A helical minibinder against ribosomal protein uS17

The target is small ribosomal subunit protein uS17 of Lactobacillus delbrueckii subsp. bulgaricus: MSESIERNRRHVYQGRVVSDKMDKTIVVVVDTYKNHPVYSKRTRYSKKYYAMDENNEAKVGDIVRIMETRPLSRTKRFRLVDIVKKSV

The starting design is a minibinder of 68 residues: SEKEREEALFMKYHDEADEELKKMDFESKEEFRAAAERILIEVMERNGYFSEKLFNNIIDTDLNMWDQ

Predicted complex (target, then binder):
């Protein structure tokens, strides 16, 4: 197996939209831990990211891809790439 | 601007509350919600600002994160 190094790729994450209340900004959760099969206790370590959604097209529940970008603000460092699966 | 300030407060308060919530384990959504509300009230009080709209928006986000 051989792979070419593609140094131009920025970090792309896939996650679920958990807030669409801000104008042109979404909150996306990306699981950084594996779900535990035992449900009696739930440990939450999901990583959240703030991403630009210029056209306000993503809605809560959507599965999206977000890409690292140049900082748009001190906290918003991602942008919406596409909606992988709409919740409805 | 007003929108930029509101966005910054959302992120600041949510991140601040998350630092406490991520250290906890919960057995139910109701237990999680109660803790999230209590902690967020404490966060807003120590920052000297409370907004019902901001509070509700942050709690709704937390509940959406739980429903994964």
């Amino acid at each position: 197996m051989s792979e070419s190094i593609e140094r131009n790729r920025r970090h792309v994450y896939q996650g679920r939209v958990v807030s669409d209340k801000m104008d042109k900004t979404i909150v996306v959760v990306v699981d950084t831990y594996k779900n535990h099969p035992v449900y009696s206790k739930r440990t939450r370590y999901s990583k959240k990211y703030y991403a630009m959604d210029e056209n306000n097209e993503a809605k809560v529940g959507d599965i999206v891809r977000i890409m690292e970008t140049r900082p748009l603000s001190r906290t918003k460092r991602f942008r919406l790439v596409d909606i992988v699966k709409k919740s409805v | 601007s007003e929108k930029e300030r509101e966005e910054a407060l959302f992120m600041k308060y949510h991140d601040e509350a998350d630092e406490e919530l991520k250290k906890m384990d919960f057995e139910s959504k109701e237990e999680f919600r109660a803790a999230a509300e209590r902690i967020l009230i404490e966060v807003m009080e120590r920052n000297g600002y409370f907004s019902e709209k901001l509070f509700n928006n942050i709690i709704d986000t937390d509940l959406n994160m739980w429903d994964q």

The site spans the target's strands and neighbouring loops. Binder helix 1 lies against target Met22, Val27 and Tyr50, and its Asp15 and Asp18 form salt bridges with target Lys48. Helix 3 covers target Val18, Ser19 and Val29, while a binder loop reaches target Arg42 and Thr43.

All structures and changes in binding described here are computed predictions, not experimental observations. Each variant is built on and compared with the template, the best design up to that point.

Asp25Tyr replaces a binder loop residue that hydrogen-bonds to target Thr43. The substitution is predicted to leave binding about as it is. The tyrosine cannot be placed reliably, so its contacts offer no explanation, and the starting design remains the template.

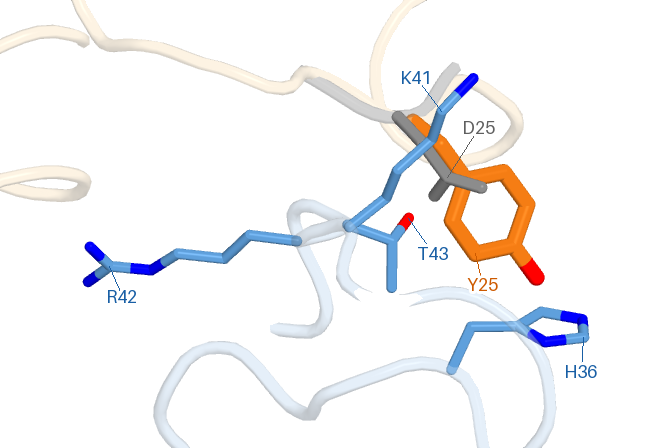
Asp25Tyr is shown with the old side chain in gray, the new one in orange, and target His36, Lys41, Arg42 and Thr43 in blue. Dashes in these pictures mark polar contacts in a single prediction; the description keeps to bonds found in a majority of the models.

Glu7Met alters helix 1, where the glutamate touches target Met22, hydrogen-bonds to Thr25 and pairs with Lys76. Carrying it, the binder is essentially unchanged in predicted binding. The modelled arrangement is too uncertain to show what methionine does instead, and the substitution is not kept.

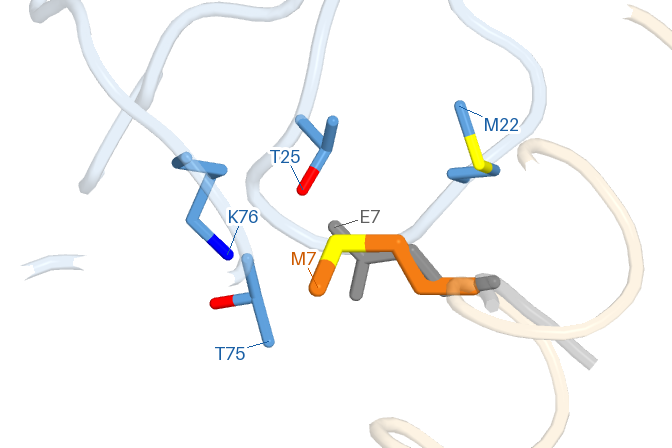
Glu7Met is shown with target Met22, Thr25, Thr75 and Lys76.

Asn57Asp changes a helix 3 residue that rests against target Lys21. The substitution greatly enhances predicted affinity, and the variant becomes the template. The aspartate still lies against Lys21. Elsewhere, binder Lys3 settles against target Asp23, and binder Glu7 gains a hydrogen bond to that residue's backbone while losing its salt bridge to target Lys76. A carboxylate beside a lysine plausibly adds electrostatic attraction with little change of shape, although no salt bridge is modelled between them.

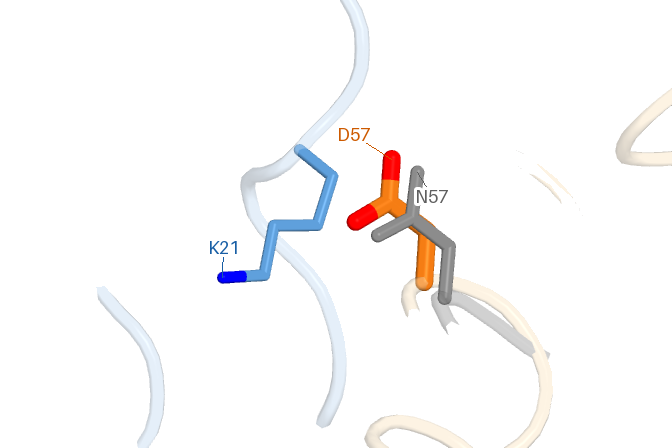
Asn57Asp is shown with target Lys21.

Glu7Phe, Asn64Ile and Met65Glu come together. In the template, Glu7 meets target Met22 and Asp23, Asn64 hydrogen-bonds to the backbone of target Val18, and Met65 covers target Val18 and Val29. This variant is expected to bind far less tightly than the template, and it has no dependable docking geometry. A charge against two valines could be costly, but the three effects cannot be separated.

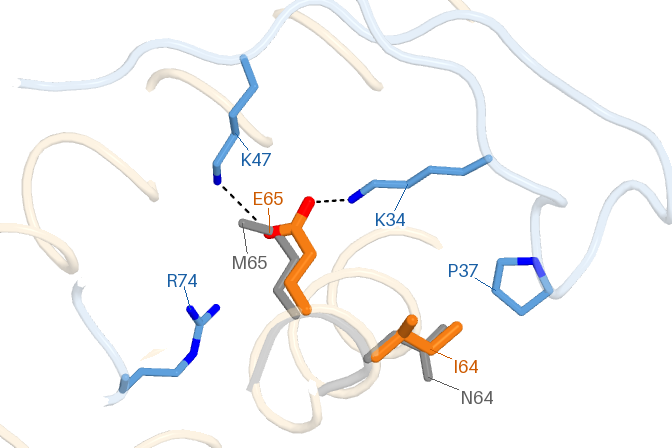
Met65Glu and Asn64Ile are shown with target Lys34, Pro37, Lys47 and Arg74, the old binder overlaid on the new pose.

Glu7Met returns on the Asp57 template, where the glutamate touches target Met22 and bonds to the backbone of Asp23. Here it weakens predicted binding. The methionine lies against target Met22, Thr25 and Lys76, but the binder shifts, and its Lys3 loses the salt bridge to target Asp23. Methionine cannot replace the hydrogen bond to the backbone. The starting design lacks that bond, which may explain why it tolerates the same substitution.

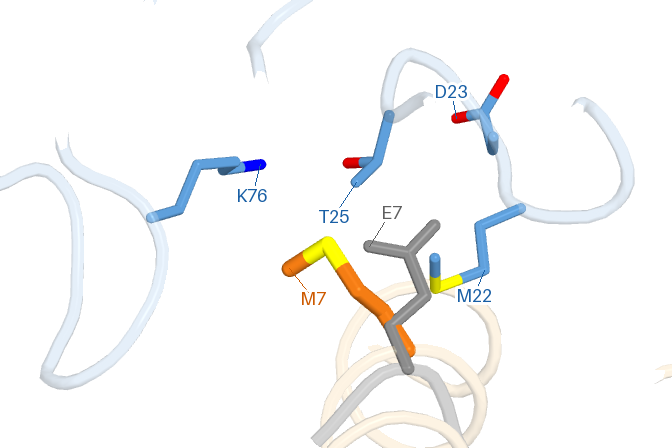
Glu7Met is shown with target Met22, Asp23, Thr25 and Lys76.

Lys3His, Trp66Asp and Gln68Lys alter both ends of the binder. Lys3 pairs with target Asp23, Trp66 has no persistent partner, and Gln68 only grazes target Arg16, Asp31, Tyr33 and Arg44. With all three, the binder is severely impaired in modelled binding. No trustworthy arrangement emerges, and this variant alone cannot assign the loss to one substitution.

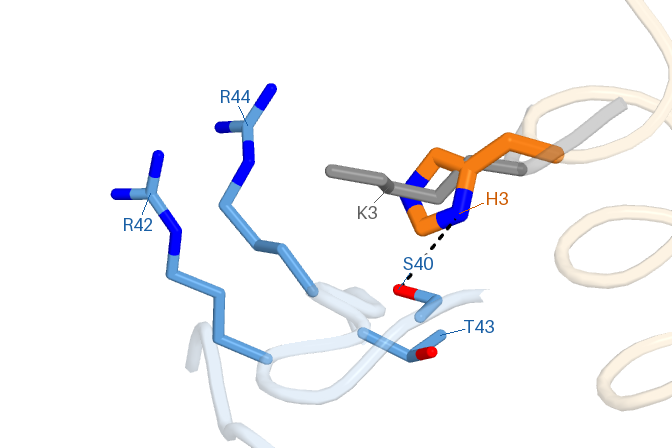
Lys3His is shown with target Ser40, Arg42, Thr43 and Arg44, the old binder overlaid on the new pose.

Asp25Tyr is now made on the Asp57 template, where binder Asp25 leans on target Lys41. The substitution sharply reduces predicted affinity. The tyrosine lies against target Arg42, while binder Lys3 and Met11 lose their contacts with target Asp23 and Thr75, respectively. The ring may disturb the seating of helix 1, although its neutrality in the starting design suggests that any such cost depends on context.

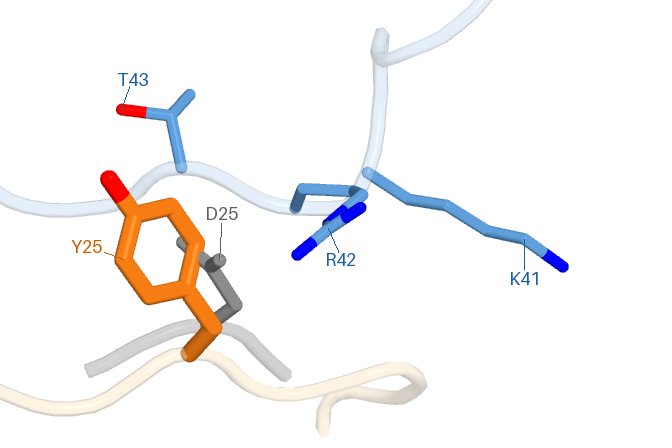
Asp25Tyr is shown with target Lys41, Arg42 and Thr43.

Met65Leu exchanges the hydrophobic side chain that covers target Val18 and Val29. Taken alone, it yields a variant predicted to bind far less tightly than the template. Leucine touches both valines, and its backbone bonds to target Arg44, but helix 1 loses some contacts with target Met22, Asp23 and Lys48. A branched side chain may fit this patch only by displacing the binder, where flexible methionine can adapt.

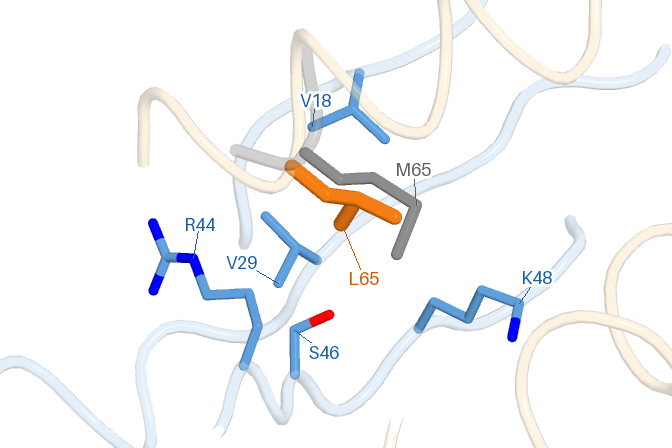
Met65Leu is shown with target Val18, Val29, Arg44, Ser46 and Lys48.

Trp66Asp, by itself, replaces a helix 3 residue with no lasting target contact in the template. It greatly weakens computed binding and leaves the binder's placement uncertain. The contacts do not explain this, though tryptophan may support the binder's own structure. The substitution could account for much of the loss in the earlier variant that contains it.

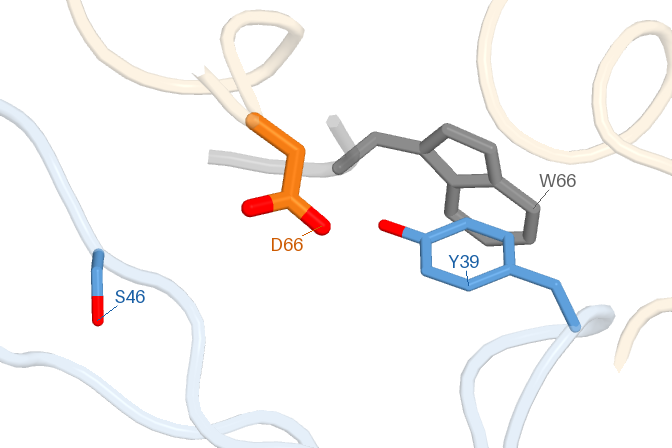
Trp66Asp is shown with target Tyr39 and Ser46, the old binder overlaid on the new pose.

Asp25Glu lengthens the acidic side chain beside target Lys41. Carrying it, the binder is about level with the template in predicted binding, and the template stands. The glutamate forms a salt bridge with target Arg42, while binder Lys3 loses its bridge to target Asp23. Such gains and losses may cancel.

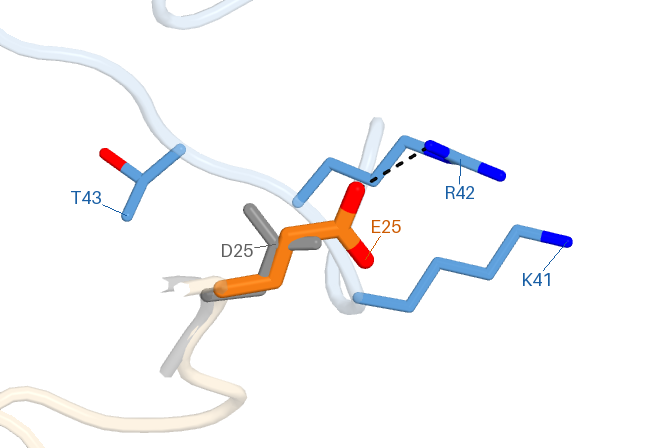
Asp25Glu is shown with target Lys41, Arg42 and Thr43.

Met11Pro affects a helix 1 residue nestled against target Met22, Tyr50 and Thr75. The substitution reduces predicted affinity. Proline keeps the latter two contacts but does not reach Met22, and binder Lys3 parts from target Asp23. Shorter reach and proline's tendency to distort helices probably outweigh new hydrogen bonds from the binder's backbone to target Lys41 and Tyr45.

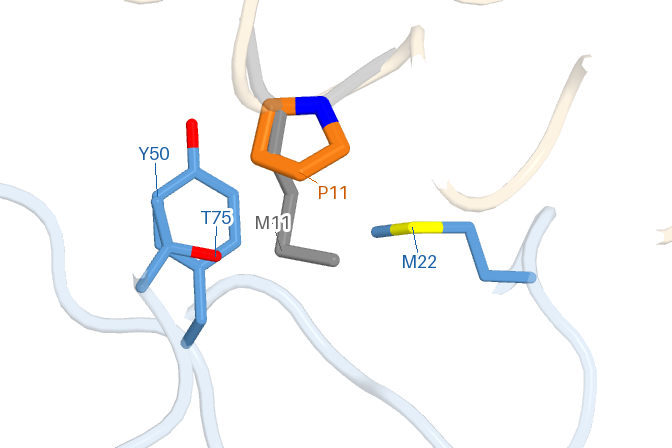
Met11Pro is shown with target Met22, Tyr50 and Thr75.

His14Leu replaces a helix 1 residue that touches and hydrogen-bonds to target Lys48. The variant is expected to bind far more tightly than the template, and takes its place. Leucine contacts both Lys48 and Tyr50 of the target, although binder Met11 leaves target Thr75 and binder Thr61 loses its hydrogen bond to target Ser19. The lysine's aliphatic stem and the tyrosine ring probably suit a nonpolar neighbour, with the binder's nearby aspartates available to satisfy the charge.

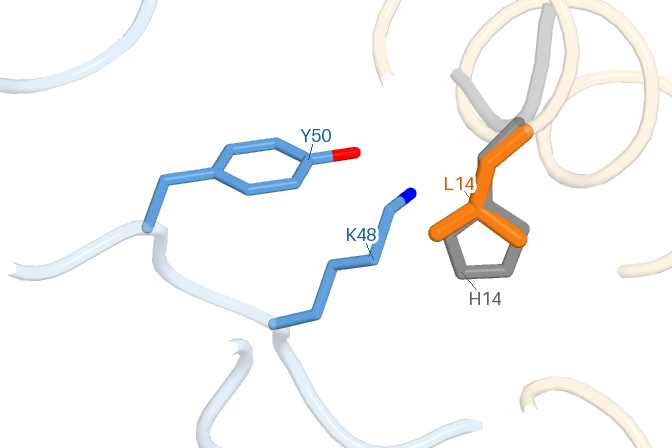
His14Leu is shown with target Lys48 and Tyr50.

Glu7Asn, Glu42Arg and Glu45Arg are introduced together. Binder Glu7 touches target Met22 and bonds to the backbone of Asp23, whereas the other two glutamates, in helix 2, have no regular target partner. The combination strengthens predicted binding and is carried forward. Asparagine preserves both contacts, neither arginine engages the target steadily, and binder Thr61 regains its bond to target Ser19. The benefit could arise at position 7 or indirectly from altered surface charge, and no variant distinguishes these.

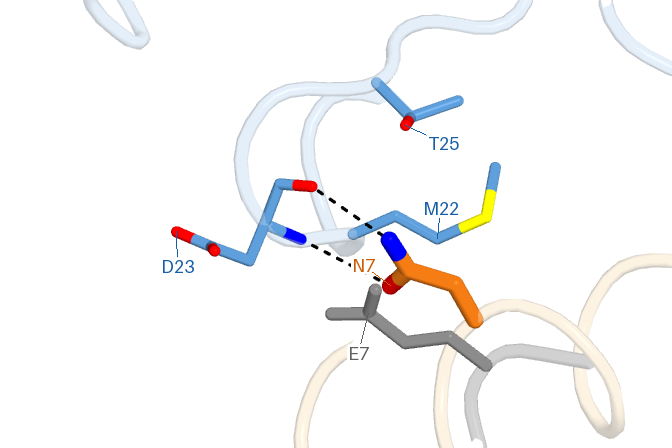
Glu7Asn is shown with target Met22, Asp23 and Thr25.

Thr61Met changes a helix 3 residue that sits against target Val18 and hydrogen-bonds to Ser19. With methionine, the binder is greatly impaired in modelled binding. The longer side chain also reaches target Val27 and Lys48, but the hydrogen bond disappears, as do the salt bridge from binder Asp15 to target Lys48 and the contact of binder Met65 with target Val18. The added bulk appears to crowd out neighbouring interactions.

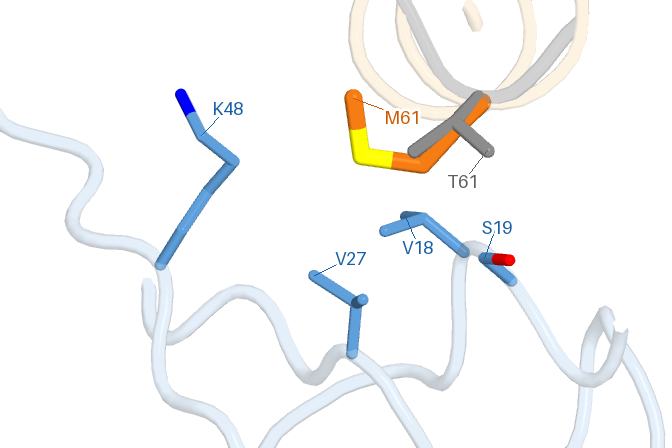
Thr61Met is shown with target Val18, Ser19, Val27 and Lys48.

Glu2Arg, Asp25Arg and Glu31Ala remove three acidic groups from the binder. Only Asp25 has a consistent partner, forming a salt bridge with target Lys41. The set is roughly neutral for predicted affinity and is not kept. Arg25 touches and hydrogen-bonds to target Tyr39, and binder Asp67 pairs with target Arg16, but binder Leu14 and Met65 withdraw from target Lys48. These changes may offset one another.

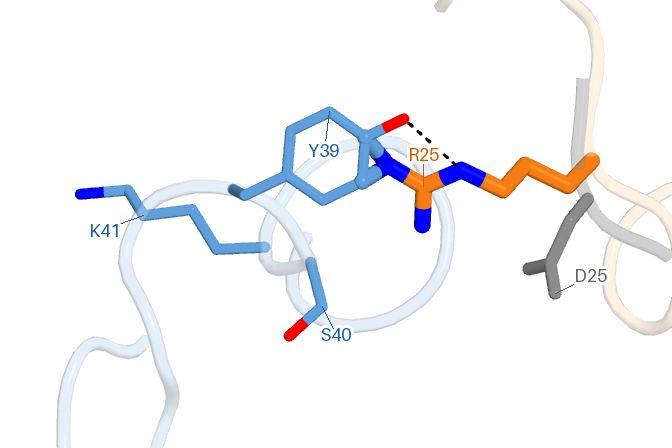
Asp25Arg is shown with target Tyr39, Ser40 and Lys41.

Asn64Thr, Met65Gln and Gln68Ser alter the binder's C-terminal end. Asn64 hydrogen-bonds with target Arg16 and Val18, Met65 contacts target Val18, Val29 and Lys48, and Gln68 merely brushes the surface. The variant is predicted to bind less tightly than the template. The binder shifts: Thr64 meets target Tyr45, Gln65 bonds backbone to backbone with target Arg44, and Ser68 finds no stable partner. Loss of these positions' hold on the valines is a likely cause, though no single substitution can be blamed.

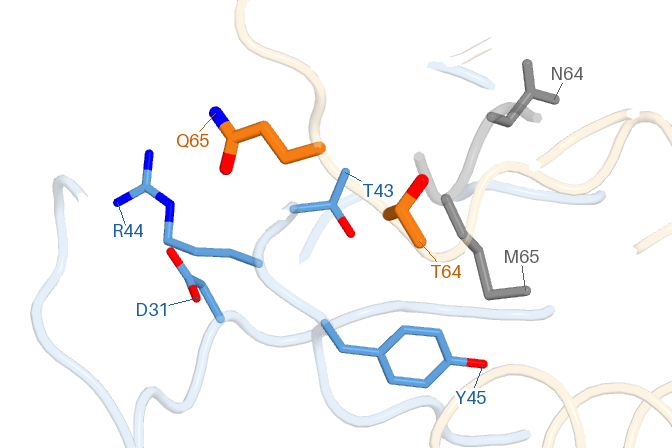
Met65Gln and Asn64Thr are shown with target Asp31, Thr43, Arg44 and Tyr45, the old binder overlaid on the new pose.

Asp18Phe, Asp57Trp and Met65Leu replace, respectively, a salt-bridge partner of target Lys48, the neighbour of target Lys21 and the methionine over the target's valines. Together they greatly weaken predicted binding, and no reliable complex is obtained. Met65Leu is damaging alone on an earlier template. Removing two carboxylates beside lysines may add to the cost, but their share is unknown.

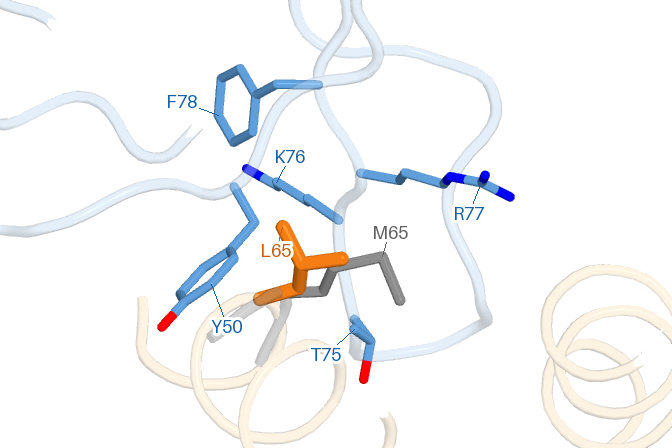
Met65Leu is shown with target Tyr50, Thr75, Lys76, Arg77 and Phe78, the old binder overlaid on the new pose.

Asp25Arg, on its own, reverses the charge that pairs with target Lys41. Carrying it, the binder is about unchanged in predicted binding, and the template is retained. Arginine still touches Lys41 without the salt bridge, while binder Asp18 gains one with target Arg44. The original ion pair seems either to contribute little or to be readily compensated.

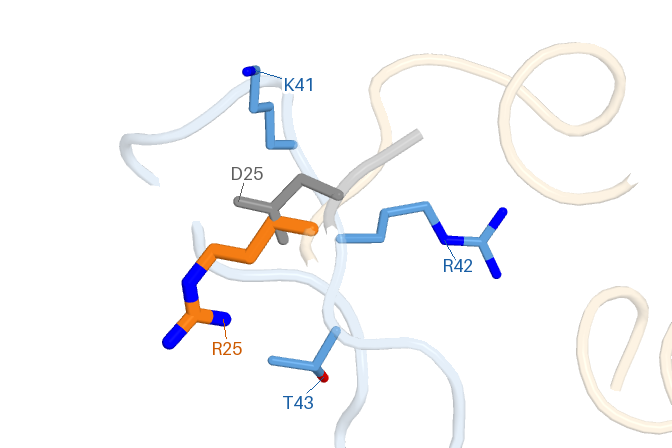
Asp25Arg is shown with target Lys41, Arg42 and Thr43.

The best design overall carries Glu7Asn, His14Leu, Glu42Arg, Glu45Arg and Asn57Asp, and is predicted to bind far better than the starting design: SEKERENALFMKYLDEADEELKKMDFESKEEFRAAAERILIRVMRRNGYFSEKLFNDIIDTDLNMWDQ

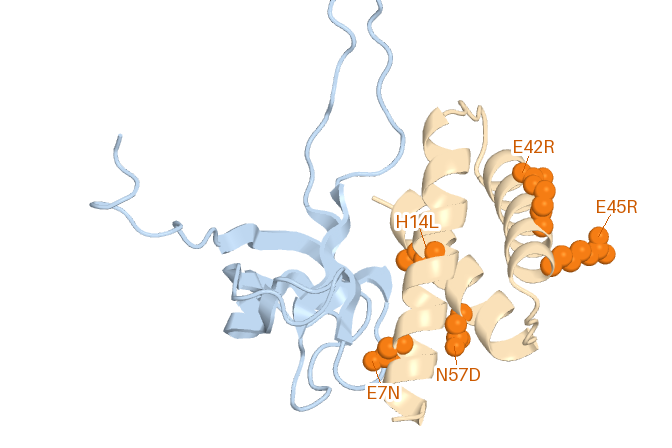
The final complex is shown with the target in pale blue, the binder in pale orange and the side chains that differ from the start as orange spheres.

The predictions favor a binder that holds this target through helices 1 and 3. On helix 1, they favor nonpolar Phe10, Met11 and Leu14 across target Met22, Tyr50 and Lys48, with binder Asp15 and Asp18 meeting the lysine's charge. Position 7 appears to suit a polar side chain that can bond to the backbone of target Asp23. On helix 3, they favor aspartate at 57 beside target Lys21, a small hydroxyl-bearing residue at 61 by target Ser19, and methionine at 65 over target Val18 and Val29. Binder Asn64 bonds to the backbone of target Val18, though its contribution is never isolated. Binder position 25 accepts either charge.

The predictions disfavor proline at binder position 11, methionine's bulk at 61, even the conservative leucine at 65, and aspartate in place of Trp66. Depending on the template, they also disfavor methionine at 7 and tyrosine at 25. The largest predicted gains come from modest substitutions that match the local chemistry, while added contacts bring little when they displace established ones.